# Recognising a strand and its flanking helices on a CoA-binding protein

A methionine lies at the middle of this site, on a strand that offers a partner both backbone hydrogen bonds and a flexible, nonpolar side chain. The target is a CoA-binding protein from the Terrabacteria group, and its partner is a 75-residue minibinder.

Target sequence: MLITQNDTALRNLLTSAHVIAVVGHSDRPYRTSYQIAAYLRRVGYKVYPVNPEISSVDGEICYPSLADVPEPIDIVNVFRRSEFLADVVEQAAKVKAKAVWAQLGVESKAAVTAAEVAHLPLIMDACIKVVHRNLIG

Starting binder: GQEEEEEEASGYRRVLLNLERNGVSTFVFVRVPVPVARALEEVARSGDEAAAQRMARAVFEAAMARRERRRARYQ

The two are predicted to dock like this:
């Protein structure tokens, strides 16, 4: 059970969000980042893949950075190693994203500090699909 | 449910911490011993937000320290 101090805040974030940027999106269908992005599209989110190492996902543009995404981002969903998370938080703040959501195994104390400085909500070490199913589903 | 029962059997639960500073919330999932999870819930019910925040941050720091030690062992 994911009983927490504030499930309401997470539910509100997920219901109010429309645009999600998936940082570290893979172009390979068996990779978790691809599968989670597919779920997010299926449940109604507009998903932008962001990965400087690939140019396309299923024939659609994959953006090299958050700054290149052509519309405001509500959630930045992160599939990068934990050592990069603080930098992603800083870039999310620069583009005025509403929140950063780091996936399973992605977490760092530096990212917490960056989020607090930037006044940007941060979720870490959680699968957005699992939480969405539990709170919205 | 089933997830809660499995976590209880292991002696650990996954909890979502709310770390607040200057009005900013950071939500972190951590695994903690069941007695710690119960203490977190009890302080949250007390309505003492300062105590809840102090405990959540202490639990977060301990969890991160344990994860860092575990990673070092598997290098």
């Amino acid at each position: 059970m994911l009983i927490t101090q504030n499930d309401t805040a997470l539910r509100n974030l997920l219901t109010s969000a429309h645009v999600i940027a998936v940082v570290g999106h893979s172009d390979r269908p068996y990779r978790t980042s691809y599968q989670i992005a597919a779920y997010l599209r299926r449940v109604g989110y507009k998903v932008y893949p962001v990965n400087p190492e690939i140019s396309s996902v299923d024939g659609e543009i994959c953006y090299p950075s958050l700054a290149d995404v052509p519309e405001p981002i509500d959630i930045v969903n992160v599939f990068r190693r934990s050592e990069f998370l603080a930098d992603v938080v800083e870039q999310a703040a620069k583009v005025k994203a509403k929140a950063v959501w780091a996936q399973l195994g992605v977490e760092s104390k530096a990212a917490v500090t960056a989020a607090e400085v930037a006044h940007l909500p941060l979720i870490m070490d959680a699968c957005i699909k699992v939480v969405h199913r539990n709170l919205i589903g | 449910g089933q997830e809660e029962e499995e976590e209880e059997a292991s002696g650990y639960r996954r909890v979502l911490l709310n770390l607040e500073r200057n009005g900013v919330s950071t939500f972190v999932f951590v695994r903690v011993p069941v007695p710690v999870a119960r203490a977190l819930e009890e302080v949250a019910r007390s309505g003492d937000e300062a105590a809840a925040q102090r405990m959540a941050r202490a639990v977060f720091e301990a969890a991160m320290a344990r994860r860092e030690r575990r990673r070092a062992r598997y290098q």

The binder's second strand pairs with that methionine, Met124, and with target Leu122, while its third helix lies across the target surface from Glu107 to Glu116. Each step mutates the best design so far, called the template. All structures and binding effects here are computed, not measured.

## Step 1: Positions 27 and 28

For the variant changing binder phenylalanine 27 to glutamate and valine 28 to tyrosine, predicted affinity declines sharply. In the template, Phe27 rests against target Asn6, Ala9, Leu10 and Ile123, and Val28 against target Met124. The variant has no reliable placement. Burying a charge or crowding the methionine could each be responsible.

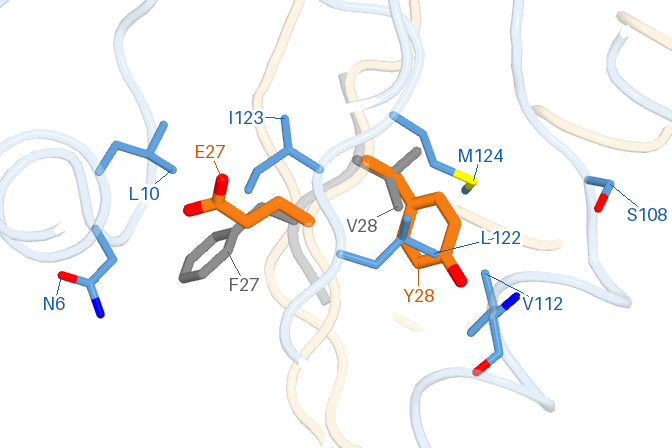
Phenylalanine 27 to glutamate and valine 28 to tyrosine are overlaid on the template's pose, with old side chains gray, new ones orange and target residues, including Leu10, Ile123 and Met124, blue. Throughout, dashed lines are the polar contacts of just the one model drawn; the text follows the consensus of the predictions, so the two can differ.

## Step 2: Position 41

If binder glutamate 41 is changed to arginine, binding is expected to stay about level. This second-helix glutamate only grazes target Ile3, and arginine makes no lasting contact, so the charge here probably matters little. The template is unchanged.

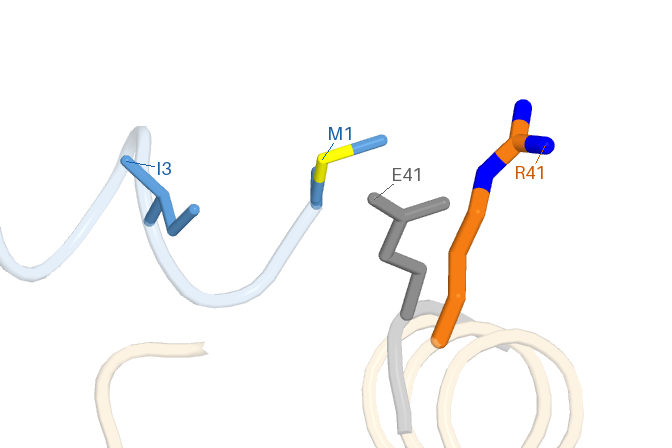
Glutamate 41 to arginine is shown with target Met1 and Ile3.

## Step 3: Positions 27 and 29

Once phenylalanine 27 is changed to leucine and phenylalanine 29 to asparagine, the binder is predicted to grip more tightly than the template. Leu27 keeps the strand pairing and still meets target Asn6, Leu10 and Ile123. Asn29 gives up the ring's contacts with target Ala126 and Val131, but lies against Asp125 and hydrogen bonds to its backbone. Binder Val24 also gains target Leu120. The new hydrogen bond may help, though neither mutation is tested alone. Both carry forward.

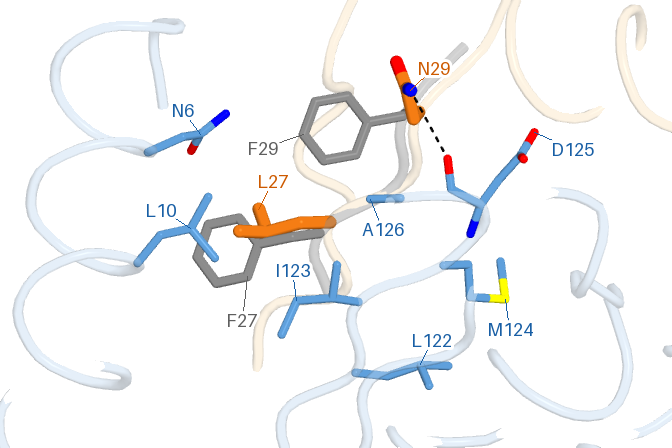
Phenylalanine 27 to leucine and phenylalanine 29 to asparagine appear with target Leu10, Ile123, Met124 and Asp125.

## Step 4: Positions 19 and 64

Changing binder leucine 19 to phenylalanine and methionine 64 to aspartate appears highly detrimental to modelled binding. Leu19, on the first strand, brushes target Val112, while Met64, on the third helix, covers target Glu107, Ser108 and Lys109. No dependable complex emerges. Aspartate may be repelled by Glu107, or the larger ring may not fit.

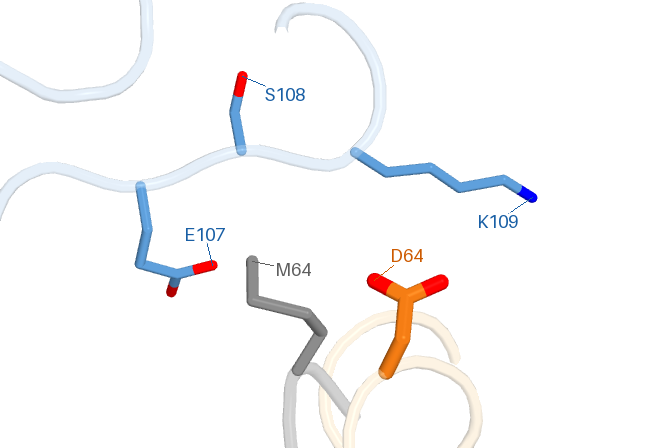
Methionine 64 to aspartate is shown with target Glu107, Ser108 and Lys109.

## Step 5: Positions 25 and 26

Relative to the template, changing binder serine 25 to aspartate and threonine 26 to isoleucine leaves the predicted interaction about as strong. Asp25 retains the backbone bond to target Leu122, and Ile26 adds target Ala115 and Glu116 to its contacts. Glu116 gains a hydrogen bond from binder Asn22 but loses binder Val24 and Arg57, so gains and losses may cancel. Neither mutation is kept.

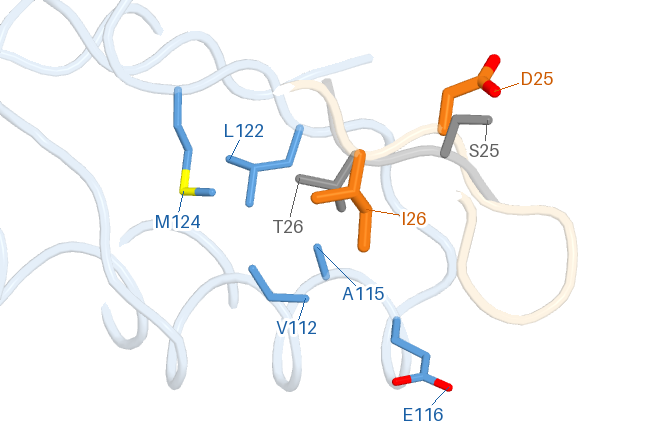
Threonine 26 to isoleucine and serine 25 to aspartate appear with target Val112, Ala115, Glu116 and Leu122.

## Step 6: Position 19

For binder leucine 19 to isoleucine, the computed outlook is strongly negative. The faint contact with target Val112 disappears and the binder shifts. Although its Asn22 gains a hydrogen bond to target Glu116, its Val24, Arg57 and Phe60 part from target Leu120, Glu116 and Lys109, respectively. Leucine's shape may therefore help seat the rest of the interface.

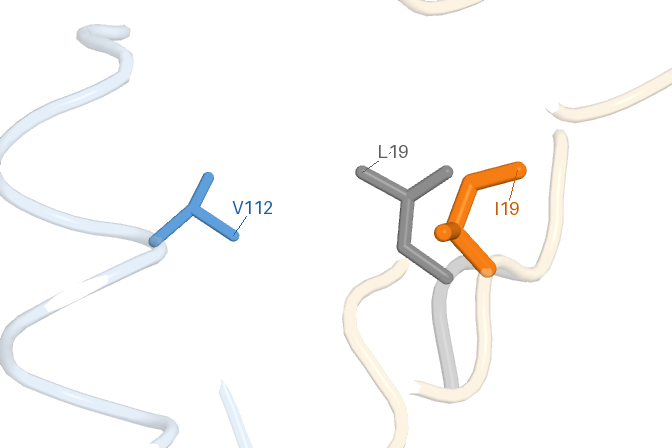
Leucine 19 to isoleucine is shown with target Val112.

## Step 7: Positions 60 and 61

For the variant changing binder phenylalanine 60 to methionine and glutamate 61 to leucine, predicted affinity falls steeply. In the template's third helix, Phe60 nestles among target Lys109, Val112 and Met124, and Glu61 forms a salt bridge with Lys109. The variant cannot be placed with confidence, which could reflect the missing ring, the missing charge or both.

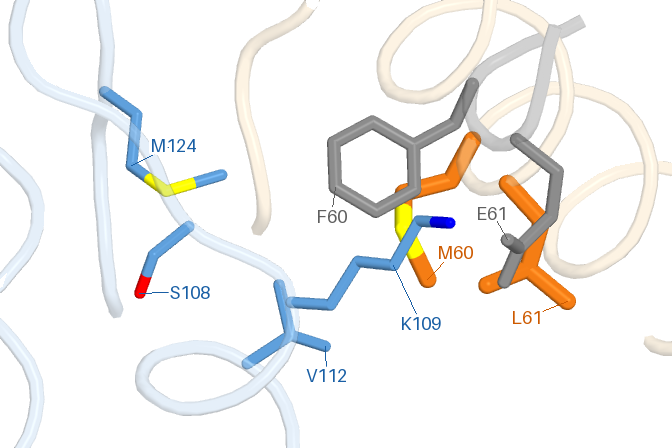
Phenylalanine 60 to methionine and glutamate 61 to leucine appear with target Lys109, Val112 and Met124.

## Step 8: Positions 24 and 60

If binder valine 24 is changed to isoleucine and phenylalanine 60 to tyrosine, binding is expected to drop greatly. Val24, on the second strand, meets target Glu116, His119, Leu120 and Pro121; isoleucine retains only His119. Tyr60 merely skims target Glu107 and Lys109, perhaps because its hydroxyl suits the nonpolar patch poorly. Binder Arg57 also loses its salt bridge, and a new backbone bond from binder Leu16 to target Ile3 does not compensate.

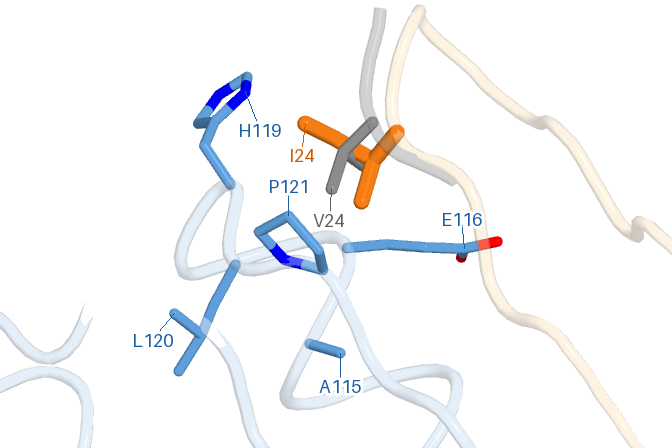
Valine 24 to isoleucine is shown with target Glu116, His119, Leu120 and Pro121.

## Step 9: Positions 29 and 67

Once asparagine 29 is changed to aspartate and arginine 67 to lysine, the binder is predicted to hold far more loosely. The template's Asn29 bonds to the backbone of target Asp125, and its Arg67 pairs with target Glu107. The variant's position is uncertain. Aspartate lacks the amide's hydrogen-bond donor and brings negative charge near Asp125, a plausible but unisolated cause.

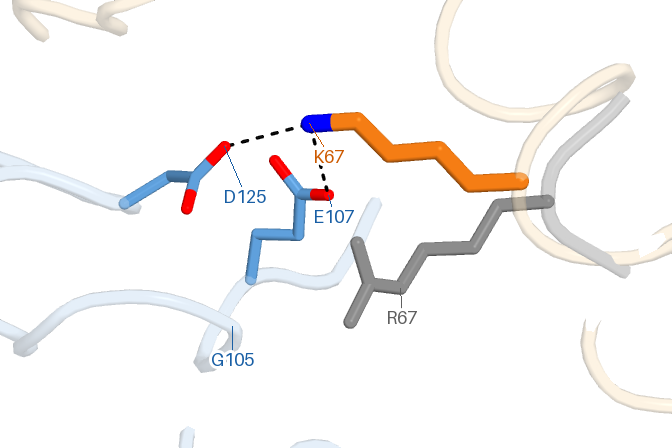
Arginine 67 to lysine is shown with target Gly105, Glu107 and Asp125.

## Step 10: Positions 25 and 57

Relative to the template, changing binder serine 25 to phenylalanine and arginine 57 to lysine makes the modelled interaction weaker. Phe25 keeps its backbone bond and adds packing against target Ala9, Pro121 and Ile123. Lys57, however, drops the salt bridge to target Glu116, while binder Val24 and Met64 leave target Glu116 and Ser108, respectively. These losses seem to outweigh the added nonpolar contact.

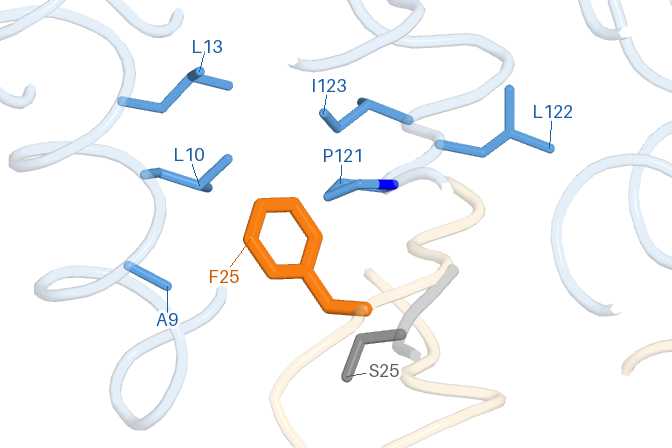
Serine 25 to phenylalanine appears with target Ala9, Pro121 and Ile123.

## Step 11: Position 67

Changing binder arginine 67 to lysine appears beneficial to predicted binding. Lysine keeps the salt bridge from the third helix to target Glu107 without arginine's packing there, so the contacts do not explain the gain. The result does point to Asp29 as the likelier liability in step 9. Lys67 joins the template.

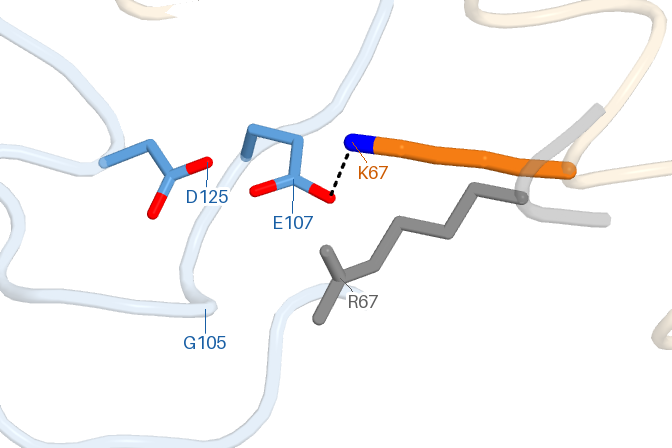
Arginine 67 to lysine appears with target Gly105, Glu107 and Asp125.

## Step 12: Positions 17 and 60

For binder leucine 17 to lysine with phenylalanine 60 to tyrosine, the computed outlook is very poor. Leu17, on the first strand, has no persistent target contact, whereas Phe60 covers target Val112 and Met124. No convincing bound arrangement results. Tyrosine is again suspect, although Lys17 might disturb the binder's own fold.

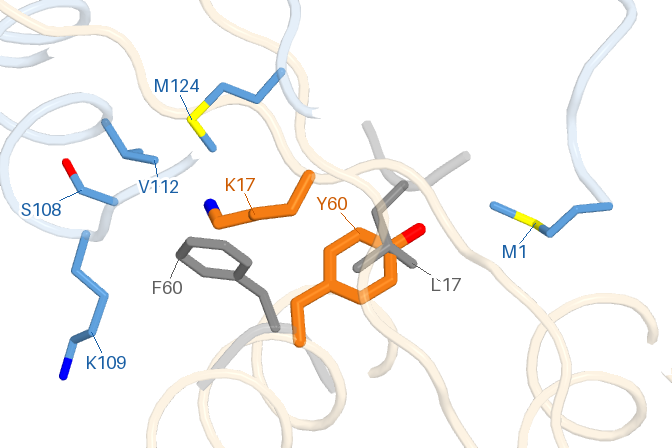
Phenylalanine 60 to tyrosine and leucine 17 to lysine are overlaid on the template's pose, with target Met1, Lys109, Val112 and Met124.

## Step 13: Positions 16 and 26

For the variant changing binder leucine 16 to methionine and threonine 26 to isoleucine, predicted affinity holds roughly steady. Met16, on the first strand, keeps a backbone hydrogen bond with target Asn6 but loses the packing there. Ile26 again reaches target Ala115 and Glu116 as binder Val24 withdraws from target Glu116 and, this time, Pro121. The neighbours may compete for space. The template stays.

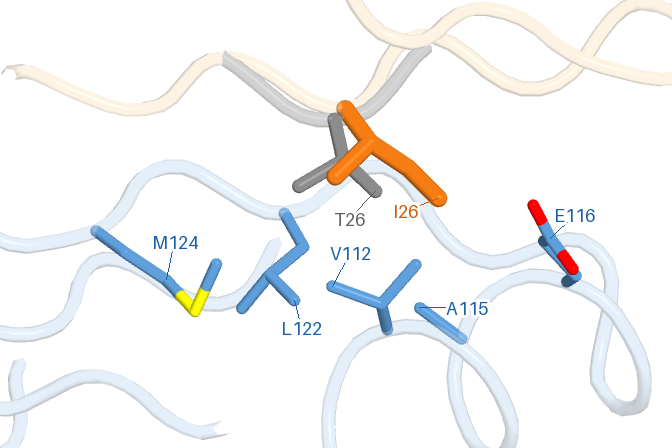
Threonine 26 to isoleucine is shown with target Val112, Ala115, Glu116 and Leu122.

## Step 14: Positions 22 and 25

If binder asparagine 22 is changed to arginine and serine 25 to aspartate, binding is expected to fall sharply. Loop residue 22 loses its light touch on target His119, Asp25 stays paired with target Leu122, and binder Val24 leaves target Glu116. These small changes hardly explain the drop. Since step 5 tolerates Asp25, suspicion leans toward Arg22.

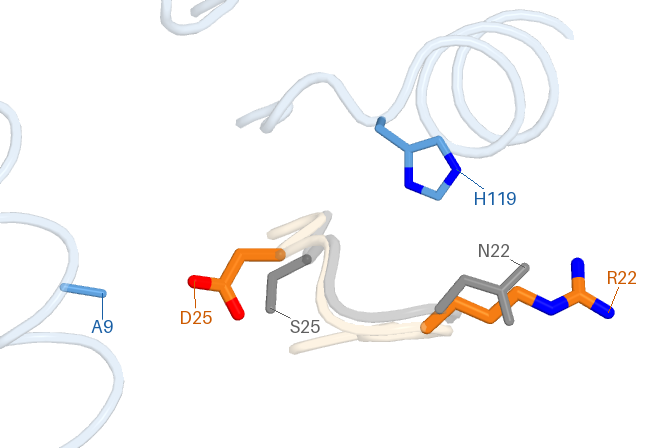
Serine 25 to aspartate and asparagine 22 to arginine appear with target Ala9 and His119.

## Step 15: Positions 16 and 52

Once leucine 16 is changed to methionine and alanine 52 to threonine, the binder is predicted to hold more tightly than the template. Met16 now preserves the contacts with target Asn6 and extends to Leu10, while binder Asn22 gains a backbone hydrogen bond with target His119. Position 52, in the third helix, has no stable target contact before or after. Methionine's flexible reach may help, but an indirect effect of threonine remains possible. Both enter the template.

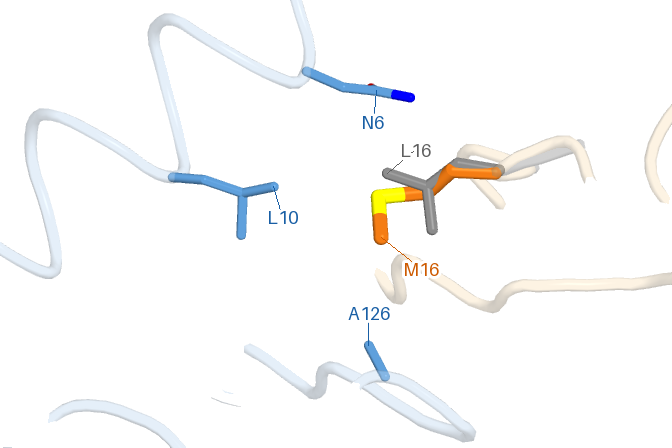
Leucine 16 to methionine is shown with target Asn6, Leu10 and Ala126.

## Step 16: Position 60

Changing binder phenylalanine 60 to glutamate appears severely detrimental to modelled binding. Without the ring against target Lys109, Val112 and Met124, the binder has no well-defined placement. This mutation stands alone, and it suggests that the patch needs nonpolar cover more than a countercharge for its lysine.

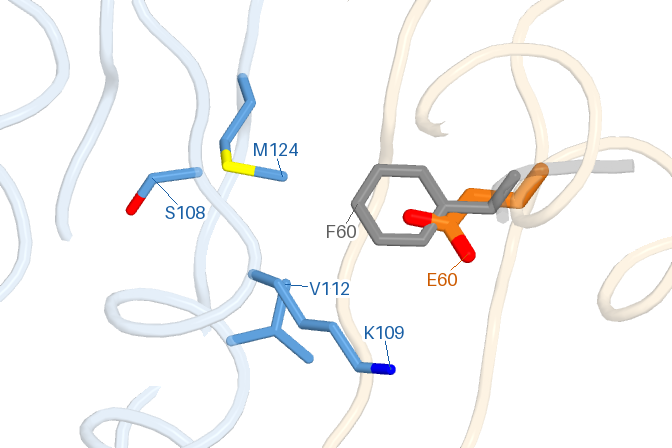
Phenylalanine 60 to glutamate appears with target Lys109, Val112 and Met124.

## Step 17: Positions 24 and 60

Relative to the template, changing binder valine 24 to tyrosine and phenylalanine 60 to valine makes the predicted interaction far weaker. No trustworthy complex is obtained. Tyrosine may be too bulky for valine's place against the target loop from His119 to Pro121, and Val60 too short to cover target Val112 and Met124.

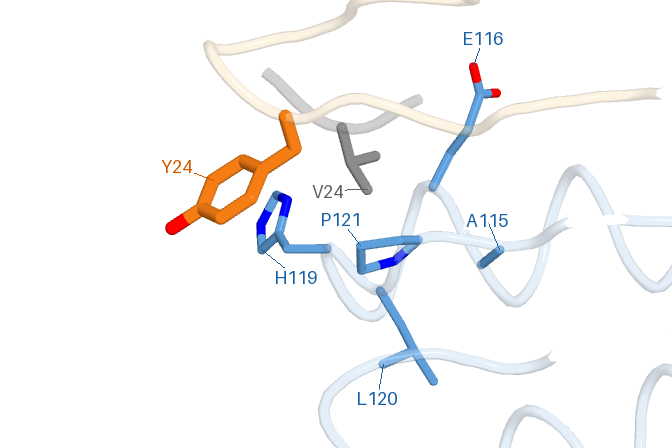
Valine 24 to tyrosine is shown with target Glu116, His119, Leu120 and Pro121.

## Step 18: Positions 29 and 60

For binder asparagine 29 to histidine with phenylalanine 60 to glutamate, the computed outlook is strongly unfavorable. The template's contacts around target Met124 and Asp125 give way to an unresolved arrangement. Glu60 alone produces such a loss in step 16, so little can be inferred about histidine.

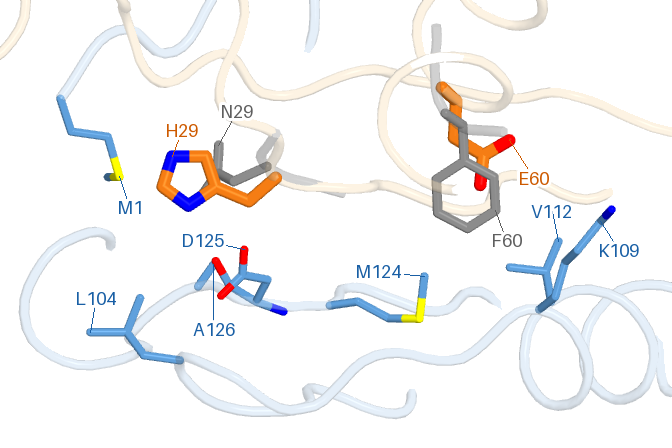
Asparagine 29 to histidine and phenylalanine 60 to glutamate appear with target Lys109, Val112, Met124 and Asp125.

## Step 19: Positions 16 and 19

For the variant changing binder methionine 16 to proline and leucine 19 to phenylalanine, predicted affinity declines greatly. The template's Met16 engages target Asn6 and Leu10, and its Leu19 now rests on target Val112. The variant cannot be positioned reliably. Proline removes a backbone donor and may distort the strand, while Phe19 may crowd its surroundings.

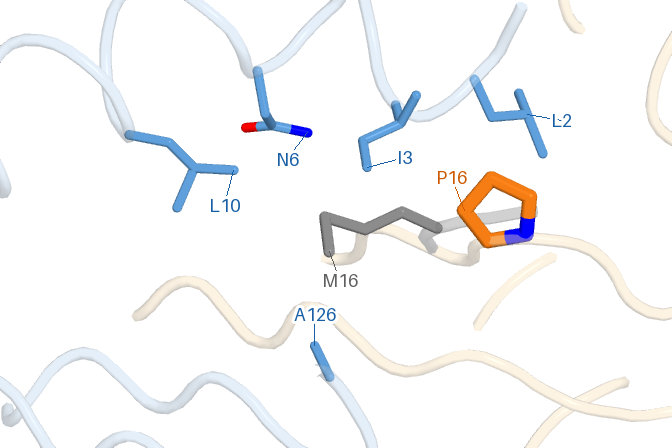
Methionine 16 to proline is shown with target Ile3, Asn6 and Leu10.

## The resulting design and the target's preferences

The best design comes from step 15 and is predicted to bind far better than the starting binder. It carries leucine 16 to methionine, phenylalanine 27 to leucine, phenylalanine 29 to asparagine, alanine 52 to threonine and arginine 67 to lysine.

Final binder: GQEEEEEEASGYRRVMLNLERNGVSTLVNVRVPVPVARALEEVARSGDEAATQRMARAVFEAAMARKERRRARYQ

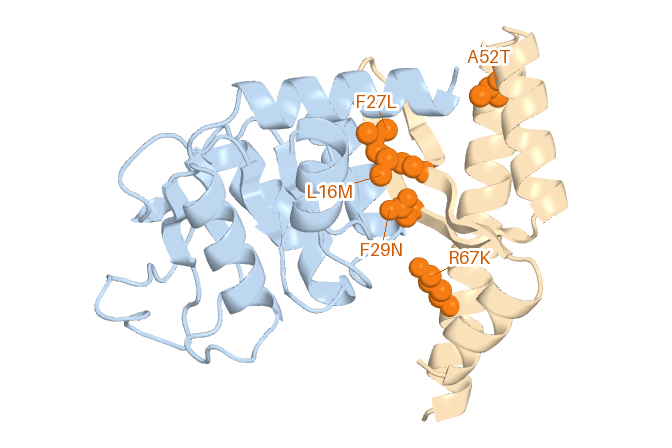
The whole final complex shows the target in pale blue and the binder in pale orange, with side chains that differ from the start as orange spheres.

The predictions favor a binder strand whose positions 25, 27 and 29 pair with the backbone of target Leu122 and Met124. Along it, they prefer compact Val24 against the target's His119 loop, nonpolar Leu27 against target Leu10 and Ile123, and neutral, polar Asn29 beside target Asp125. On the first strand, they favor Met16 reaching target Leu10 and Leu19 beside target Val112.

From the binder's third helix, they favor the Phe60 ring over target Val112 and Met124, with Met64 alongside. Complementary charges line the rim, where binder Arg21 and Arg57 meet target Glu116, binder Glu61 meets target Lys109, and binder Lys67 meets target Glu107 and Asp125.

The clearest predicted liabilities in the binder are glutamate at 60 and isoleucine at 19, and every variant that replaces Phe60 or Leu19 fares far worse. Paired mutations argue more tentatively against acids at 27, 29 or 64, extra bulk at 24, arginine at 22 and proline at 16. Added packing brings no predicted benefit here when existing contacts with target Glu116 are lost along the way.